# Reshaping a minibinder, swap by swap

Our target was the LpdD-like chaperone-like domain-containing protein from Desulfovibrio.

Target sequence: MRFCLRRGRLKLELRVRHLGRDLQIILSGGAAHLGAVALAAPDKASETALFVLPGHREDQLARRMARRMADALKCVVCVSAGIHYDDISREEIAAVEDMADALTERCLADLAAKQKDATC

Starting binder: SSSLSPEELLERAFEAGREGRKEEAYELLREALRRPDADRIIYLMIAQLAAAIDIESEDYERYFRETERRLS

Predicted complex (target, then binder):
Amino acid sequence: MRFCLRRGRLKLELRVRHLGRDLQIILSGGAAHLGAVALAAPDKASETALFVLPGHREDQLARRMARRMADALKCVVCVSAGIHYDDISREEIAAVEDMADALTERCLADLAAKQKDATC
Amino acid sequence: SSSLSPEELLERAFEAGREGRKEEAYELLREALRRPDADRIIYLMIAQLAAAIDIESEDYERYFRETERRLS
């Protein structure tokens, strides 16, 4: 599955693939690179296996997305995030965060529909 | 060395991938995949890192399929 969102020069893509009961997620934007990797398991409030540079926004995006989706879908979710834009402004950084959250919610809505939720 | 834990192999693969050394990164992932002490979480991370290093690589698809077999 793929979800895409654009805001001006910013373009984010969310690629989602099932690995058994669990999810592989790749968030990318701009020049591709390996930024951060986070893993979240359901019902574990803070446990994440991470390969990140401290203090980068990509690690916070990967962590937040993995946590949100694992709790909602009740499975293990692994997220990699790599987003790079030259001379990114403070306003554009905030837009990237909002776009990532919007892509998360679009993905959750699509997956919930496919899980055949109760009709009533 | 051959005494590295699967977690240490993944950390080195991540570092190599961030520095653009894709072949080295994939070799380290392959070594982690061979480790008898690799568990379910390690397999998920191998598949994730392979994708994150190069989503368009045929190596990614190979590691994904191998990981899928190990999880079944």
């Amino acid at each position: 599955m793929r979800f895409c969102l654009r805001r001006g020069r910013l373009k984010l893509e969310l690629r989602v693939r099932h690995l058994g009961r669990d999810l592989q997620i790749i968030l990318s934007g701009g020049a591709a690179h390996l930024g951060a990797v986070a893993l979240a398991a359901p019902d574990k409030a803070s446990e994440t296996a991470l390969f990140v540079l401290p203090g980068h926004r990509e690690d916070q995006l990967a962590r937040r997305m993995a946590r949100r989706m694992a709790d909602a879908l009740k499975c293990v979710v692994c997220v990699s995030a790599g987003i790079h834009y030259d001379d990114i402004s403070r306003e554009e950084i905030a837009a990237v965060e909002d776009m990532a959250d919007a892509l998360t919610e679009r993905c959750l809505a699509d997956l919930a529909a496919k899980q055949k939720d109760a009709t009533c | 060395s051959s005494s590295l834990s699967p977690e240490e192999l993944l950390e080195r693969a991540f570092e190599a991938g961030r520095e653009g050394r894709k072949e080295e990164a994939y070799e380290l992932l392959r070594e982690a995949l061979r480790r008898p002490d690799a568990d379910r979480i390690i397999y998920l991370m191998i598949a994730q890192l392979a994708a994150a290093i190069d989503i368009e690589s045929e190596d990614y698809e190979r590691y994904f399929r191998e990981t899928e077999r190990r999880l079944s």

Every structure and every change in binding here was predicted by computer, not measured at the bench.

## 1. L10K+F64Y

We began with L10K+F64Y, which sharply reduced predicted binding. The binder's L10, on helix 1, had rested against target F51, and its F64, on helix 4, against target R17, L19 and Q24. The mutant could not be placed reliably. Both swaps made a nonpolar contact more polar, so either could have been responsible.

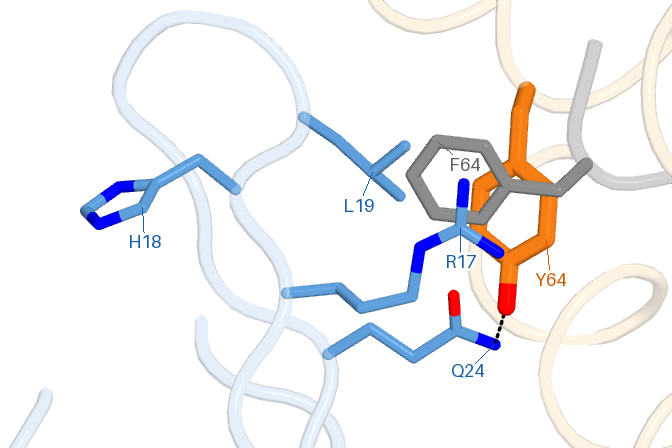
F64Y beside target R17, L19 and Q24, with the old side chain in gray, the new one in orange and target residues in blue. Here and below, any dashes link polar atoms that lie close in one sampled model; the text goes by what most predictions agree on, which may be fewer bonds.

## 2. E56R

With E56R, predicted binding was essentially unchanged. Reversing the charge on this binder loop residue removed its salt bridge to target R15, while binder L49 picked up a contact with target F51. The bridge therefore looked dispensable, and the starting design remained the current lead.

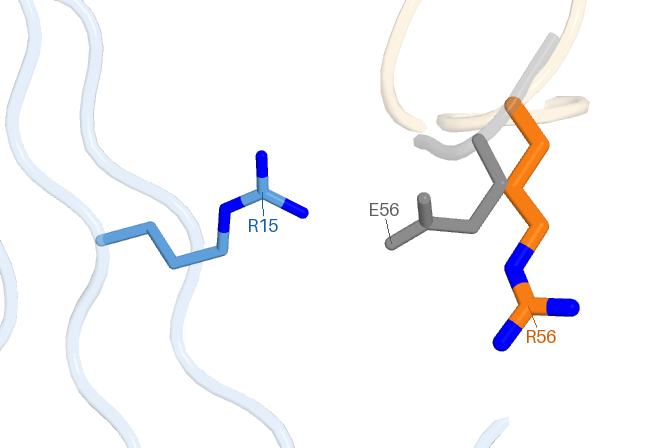
E56R shown with target R15.

## 3. L10R+R40F

L10R+R40F greatly reduced predicted binding. R40, on the binder's helix 3, had formed a salt bridge with target D22, which phenylalanine could not do, and the other swap put a charge where leucine had met target F51. No dependable binding arrangement emerged, perhaps for both reasons.

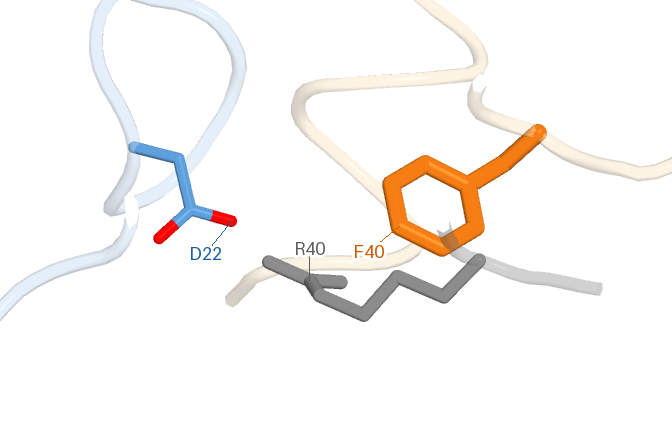
R40F near target D22, with the mutant overlaid on the earlier design's pose.

## 4. L10I+E11W

Next came L10I+E11W, and predicted binding stayed about level. Both original binder residues had leaned on target F51. Now I10 only grazed target L53, while W11 lay against target L53 and P54. The broad tryptophan ring may have made up for the lost contacts, but neither swap was kept.

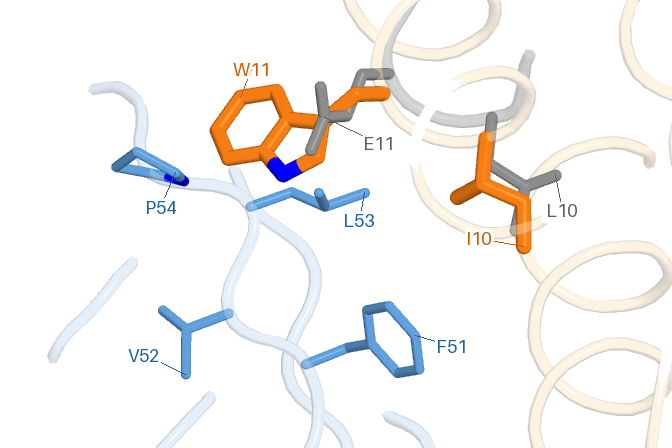
L10I+E11W alongside target F51, V52, L53 and P54.

## 5. L10F+F14D

Predicted binding was heavily reduced by L10F+F14D. On helix 1, the binder's F14 had nestled among target L34, A36, V37, F51 and V52, with binder L10 also touching F51. The mutant found no convincing position. Burying aspartate in such a greasy patch was probably costly, although the bulkier residue 10 may have contributed.

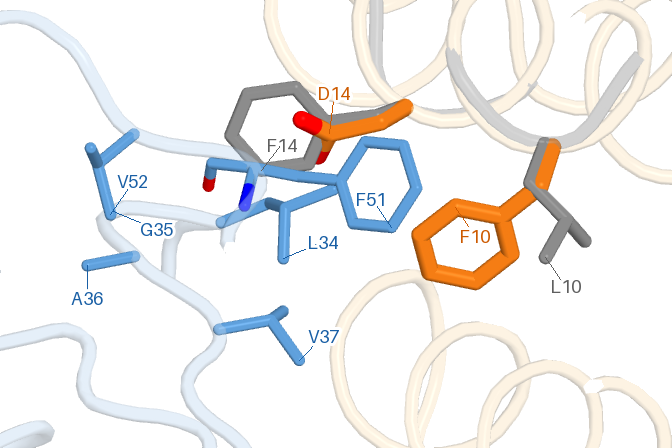
L10F+F14D superimposed on the earlier design's pose, near target L34, A36, V37, F51 and V52.

## 6. E11D+F14S

E11D+F14S reduced predicted binding, though less severely. The binder's shorter D11 and S14 merely brushed target L50 and F51, respectively. Binder M45 also shifted from target V37 and F51 to L50, and binder E68 lost target L19. Shrinking these helix 1 side chains apparently disturbed packing on other helices too.

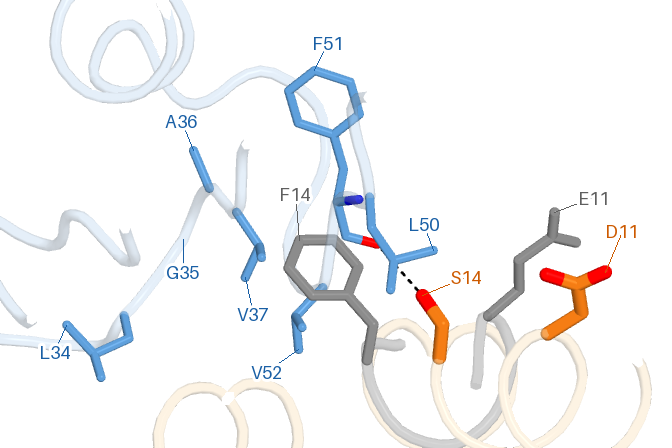
E11D+F14S with target L34, V37, L50 and F51.

## 7. Q48V

The single swap Q48V strongly reduced predicted binding. From helix 3, the binder's Q48 had hydrogen-bonded to the target's I25 backbone and to S80, while lying along target C78, V79 and S80. With valine, the complex was no longer predicted with confidence. Glutamine's reach and polar amide, both absent in valine, seemed central to engaging these strands.

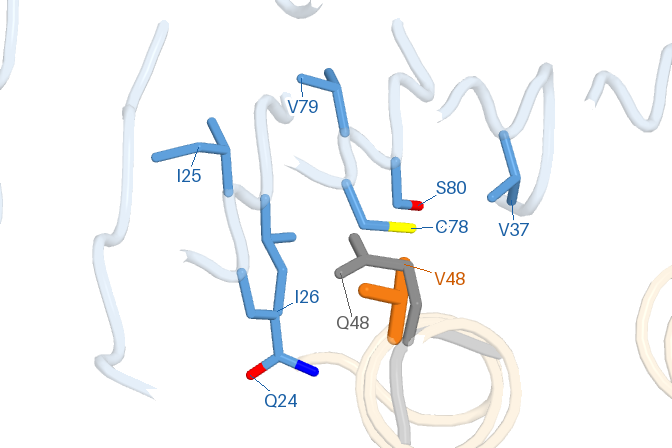
Q48V among target I25, C78, V79 and S80.

## 8. L10Q+E68M

For L10Q+E68M, predicted binding was much reduced. Binder L10 had contacted target F51, and binder E68, on helix 4, target L19. The mutant's placement was too uncertain to show what replaced those contacts. Polarity at position 10 was again a suspect, but it was never tested alone.

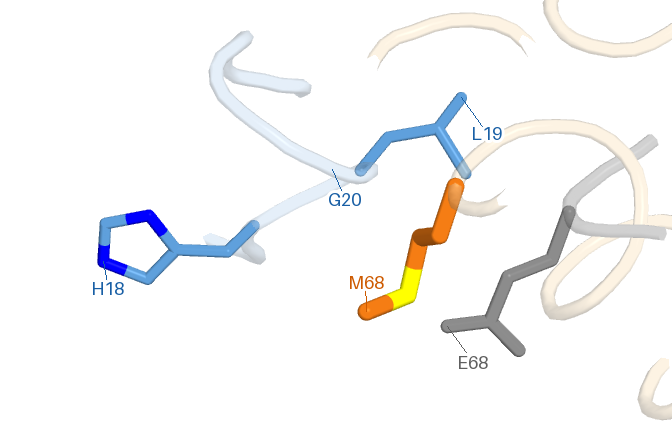
E68M near target H18, L19 and G20, with the mutant set onto the earlier design's pose.

## 9. A52G

A52G improved predicted binding. On the binder's helix 3, alanine had only skimmed target L34 and S80, and glycine skimmed just L34. Elsewhere, binder Q48 gained a contact with target V37, while binder I55 lost target I26. Removing a methyl group may have let the helix settle more comfortably. This mutant became the current lead.

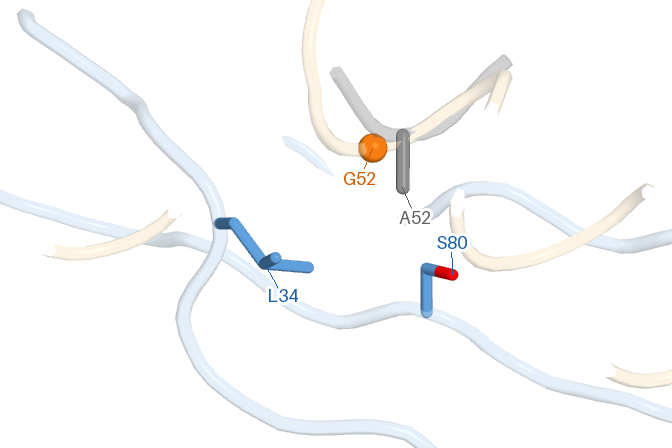
A52G next to target L34 and S80.

## 10. L49Y+I55D

Added to that lead, L49Y+I55D reduced predicted binding drastically. The binder's L49, on helix 3, had touched target L34 and L53, and its loop residue I55 had lain against target R15. Aspartate might have paired with that arginine, yet no reliable complex formed. Crowding by tyrosine and loss of the isoleucine packing were both plausible causes.

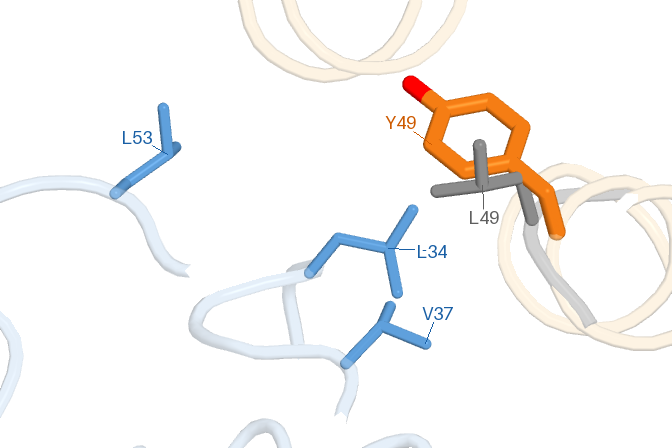
L49Y with target L34, V37 and L53.

## 11. G17I+R18F

G17I+R18F left predicted binding roughly unchanged. On the binder's helix 1, I17 made fuller contact with target L34 than glycine had. Binder R18 had touched L34 and hydrogen-bonded to the target's G35 backbone; F18 instead met target H33 and L53, bonding to H33 through its own backbone. Binder I55 regained target I26, but binder Q48 lost target V37 and V79. Gains and losses seemingly cancelled, and the current lead stood.

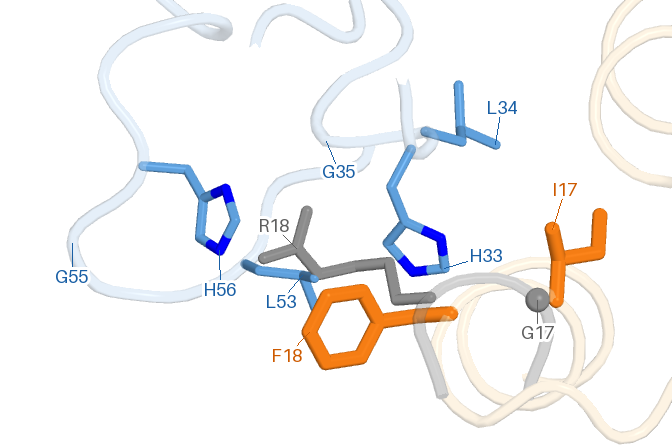
G17I+R18F beside target H33, L34, G35 and L53.

## 12. F14N+F64I

A large reduction in predicted binding followed F14N+F64I. In the current lead, binder F14 covered target L34, G35, V37, L53 and P54, and binder F64 covered target R17, L19 and Q24. Without these aromatic rings the mutant had no clear position, though the damage could not be divided between the swaps.

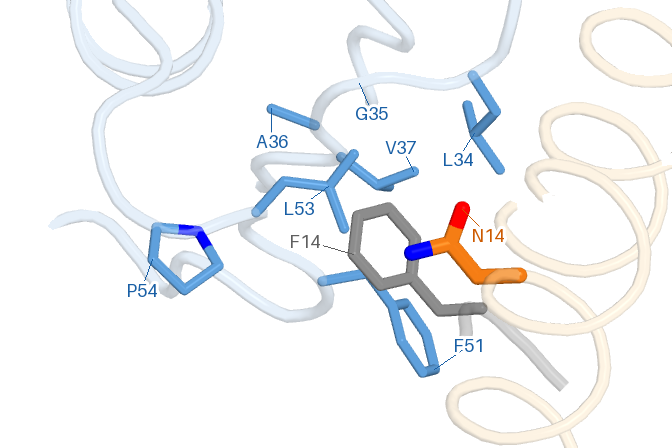
F14N amid target L34, G35, V37, L53 and P54.

## 13. E56D+T67V

Predicted binding improved with E56D+T67V. In the binder's loop, the salt bridge to target R15 gave way to a faint touch from the shorter D56. On its helix 4, V67 sat against target L19, as threonine had. Replacing a hydroxyl with a methyl plausibly suited that leucine, but neither swap was isolated. Both joined A52G in the current lead.

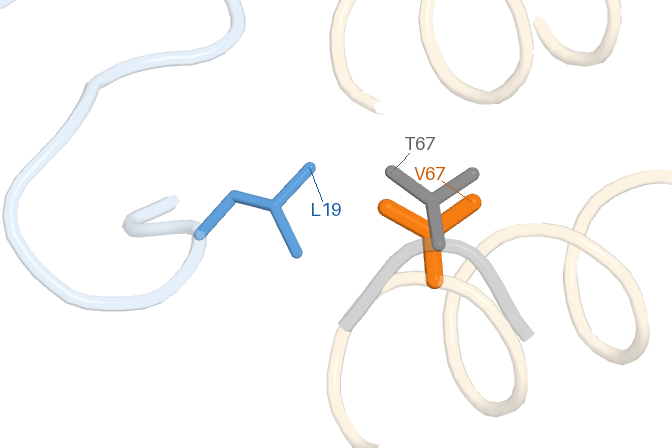
T67V beside target L19.

## 14. D56G+F64L

D56G+F64L reduced predicted binding by a wide margin. Binder G56 lost the light contact with target R15, and binder L64 kept target L19 but no longer reached R17 or Q24. The hydrogen bond from binder Y60 to target R17 also vanished, as did binder A51's contact with target I26. Leucine may have been too small, and glycine may have loosened the loop.

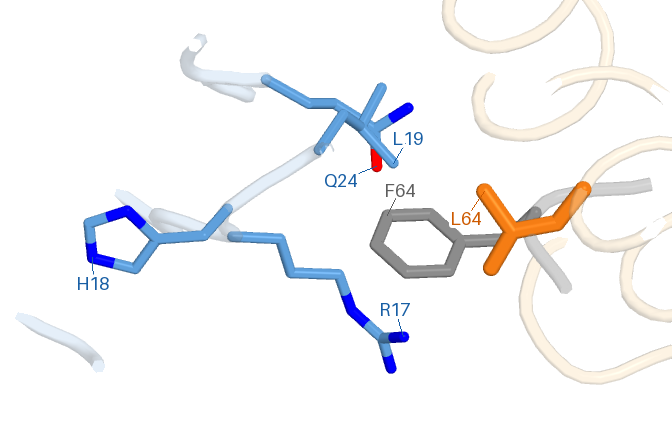
F64L with target R17, L19 and Q24.

## 15. I55V+F64E

With I55V+F64E, predicted binding was severely reduced. Binder residue 55 left target R15 and scarcely reached target A32. Binder E64 formed a salt bridge with target R17 but gave up L19 and Q24, and binder F14 lost target G35 and A36. The new charge pair apparently could not compensate for the missing packing.

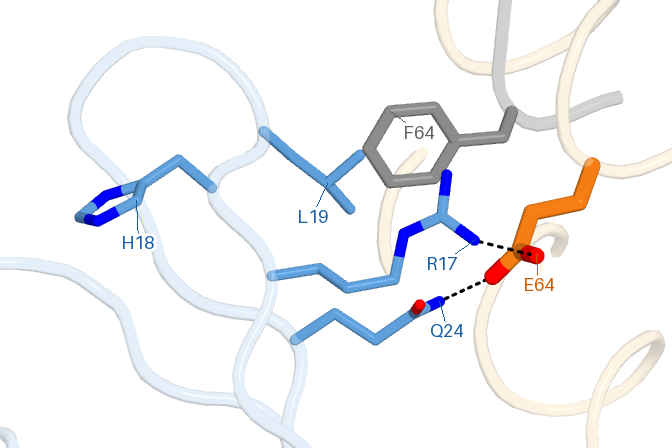
F64E near target R17, L19 and Q24.

## 16. R40V+L71F

R40V+L71F greatly reduced predicted binding. Binder R40 had paired with target D22, despite lying near the like-charged target R21, and binder L71, at the end of helix 4, had hardly touched target L19. The mutant's placement was unreliable. Losing the salt bridge was a reasonable explanation, as with R40F, but the added phenylalanine could not be excluded.

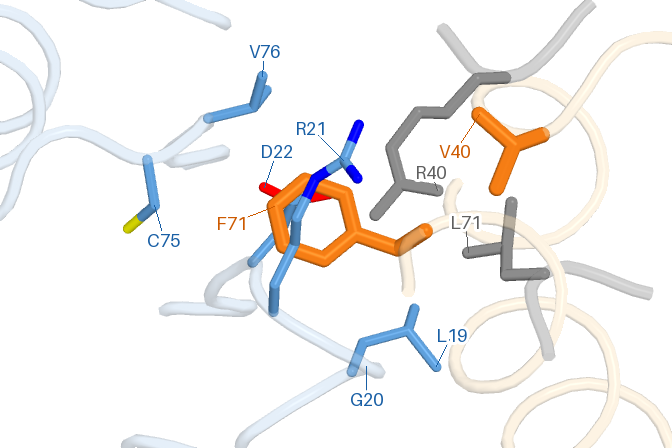
R40V+L71F overlaid on the earlier design's pose, with target L19, R21 and D22.

## 17. A51G+I55P

A51G+I55P improved predicted binding, and both swaps were kept. On the binder's helix 3, G51 touched target I26 more lightly than alanine had, while P55 preserved the loop's contact with target R15. Target Q24 changed partners, leaving binder A47 and Y60 for backbone hydrogen bonds involving binder L44 and Q48. A smaller side chain and a stiffer loop may together have reseated the helix.

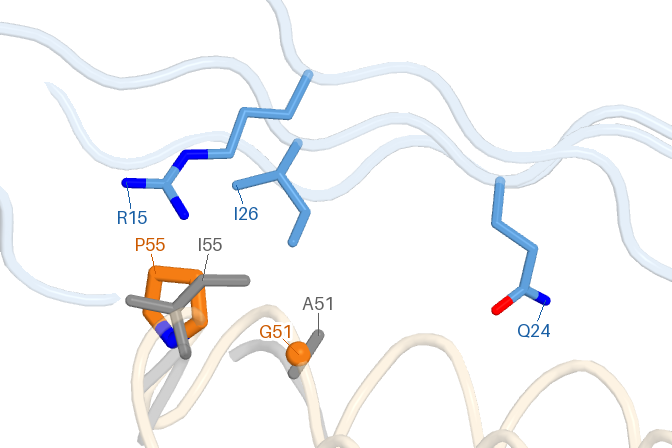
A51G+I55P with target R15, Q24 and I26.

## What the predictions favored

That last mutant was the best overall. It carried A51G+A52G+I55P+E56D+T67V, its interface was modelled with confidence, and its predicted binding was greatly improved over the start.

Final binder: SSSLSPEELLERAFEAGREGRKEEAYELLREALRRPDADRIIYLMIAQLAGGIDPDSEDYERYFREVERRLS

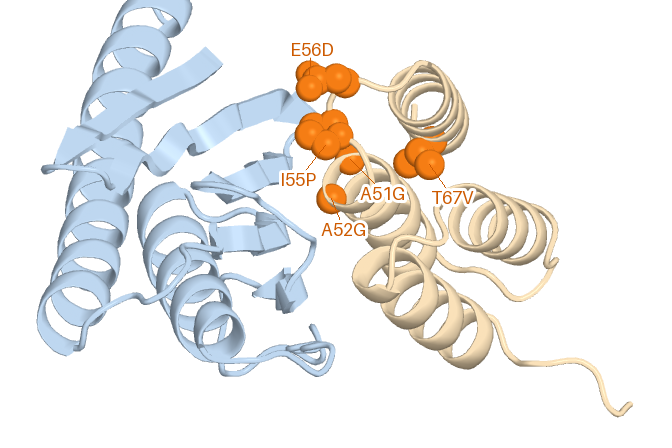
The whole final complex, with the target in pale blue, the binder in pale orange and the side chains that differ from the start as orange spheres.

So what did this target want? The predictions favored a glutamine at binder position 48, long and polar enough to hydrogen-bond with target I25 and S80. Around it they favored nonpolar packing: binder F14 on the patch around target L34, V37 and L53, supported by binder I41, M45 and L49, and binder L44 and F64 against target L19. The favored designs also kept binder R40 paired with target D22, and in the final one binder Y60 and E61 engaged target R17.

The predicted gains came from modest changes in the binder: glycine at 52, glycine at 51 together with proline at 55, and valine at 67 together with aspartate at 56. The clearest swap to avoid was Q48V. Replacing binder F14, R40 or F64, or making position 10 polar, was also disfavored every time, although that evidence came only from paired swaps.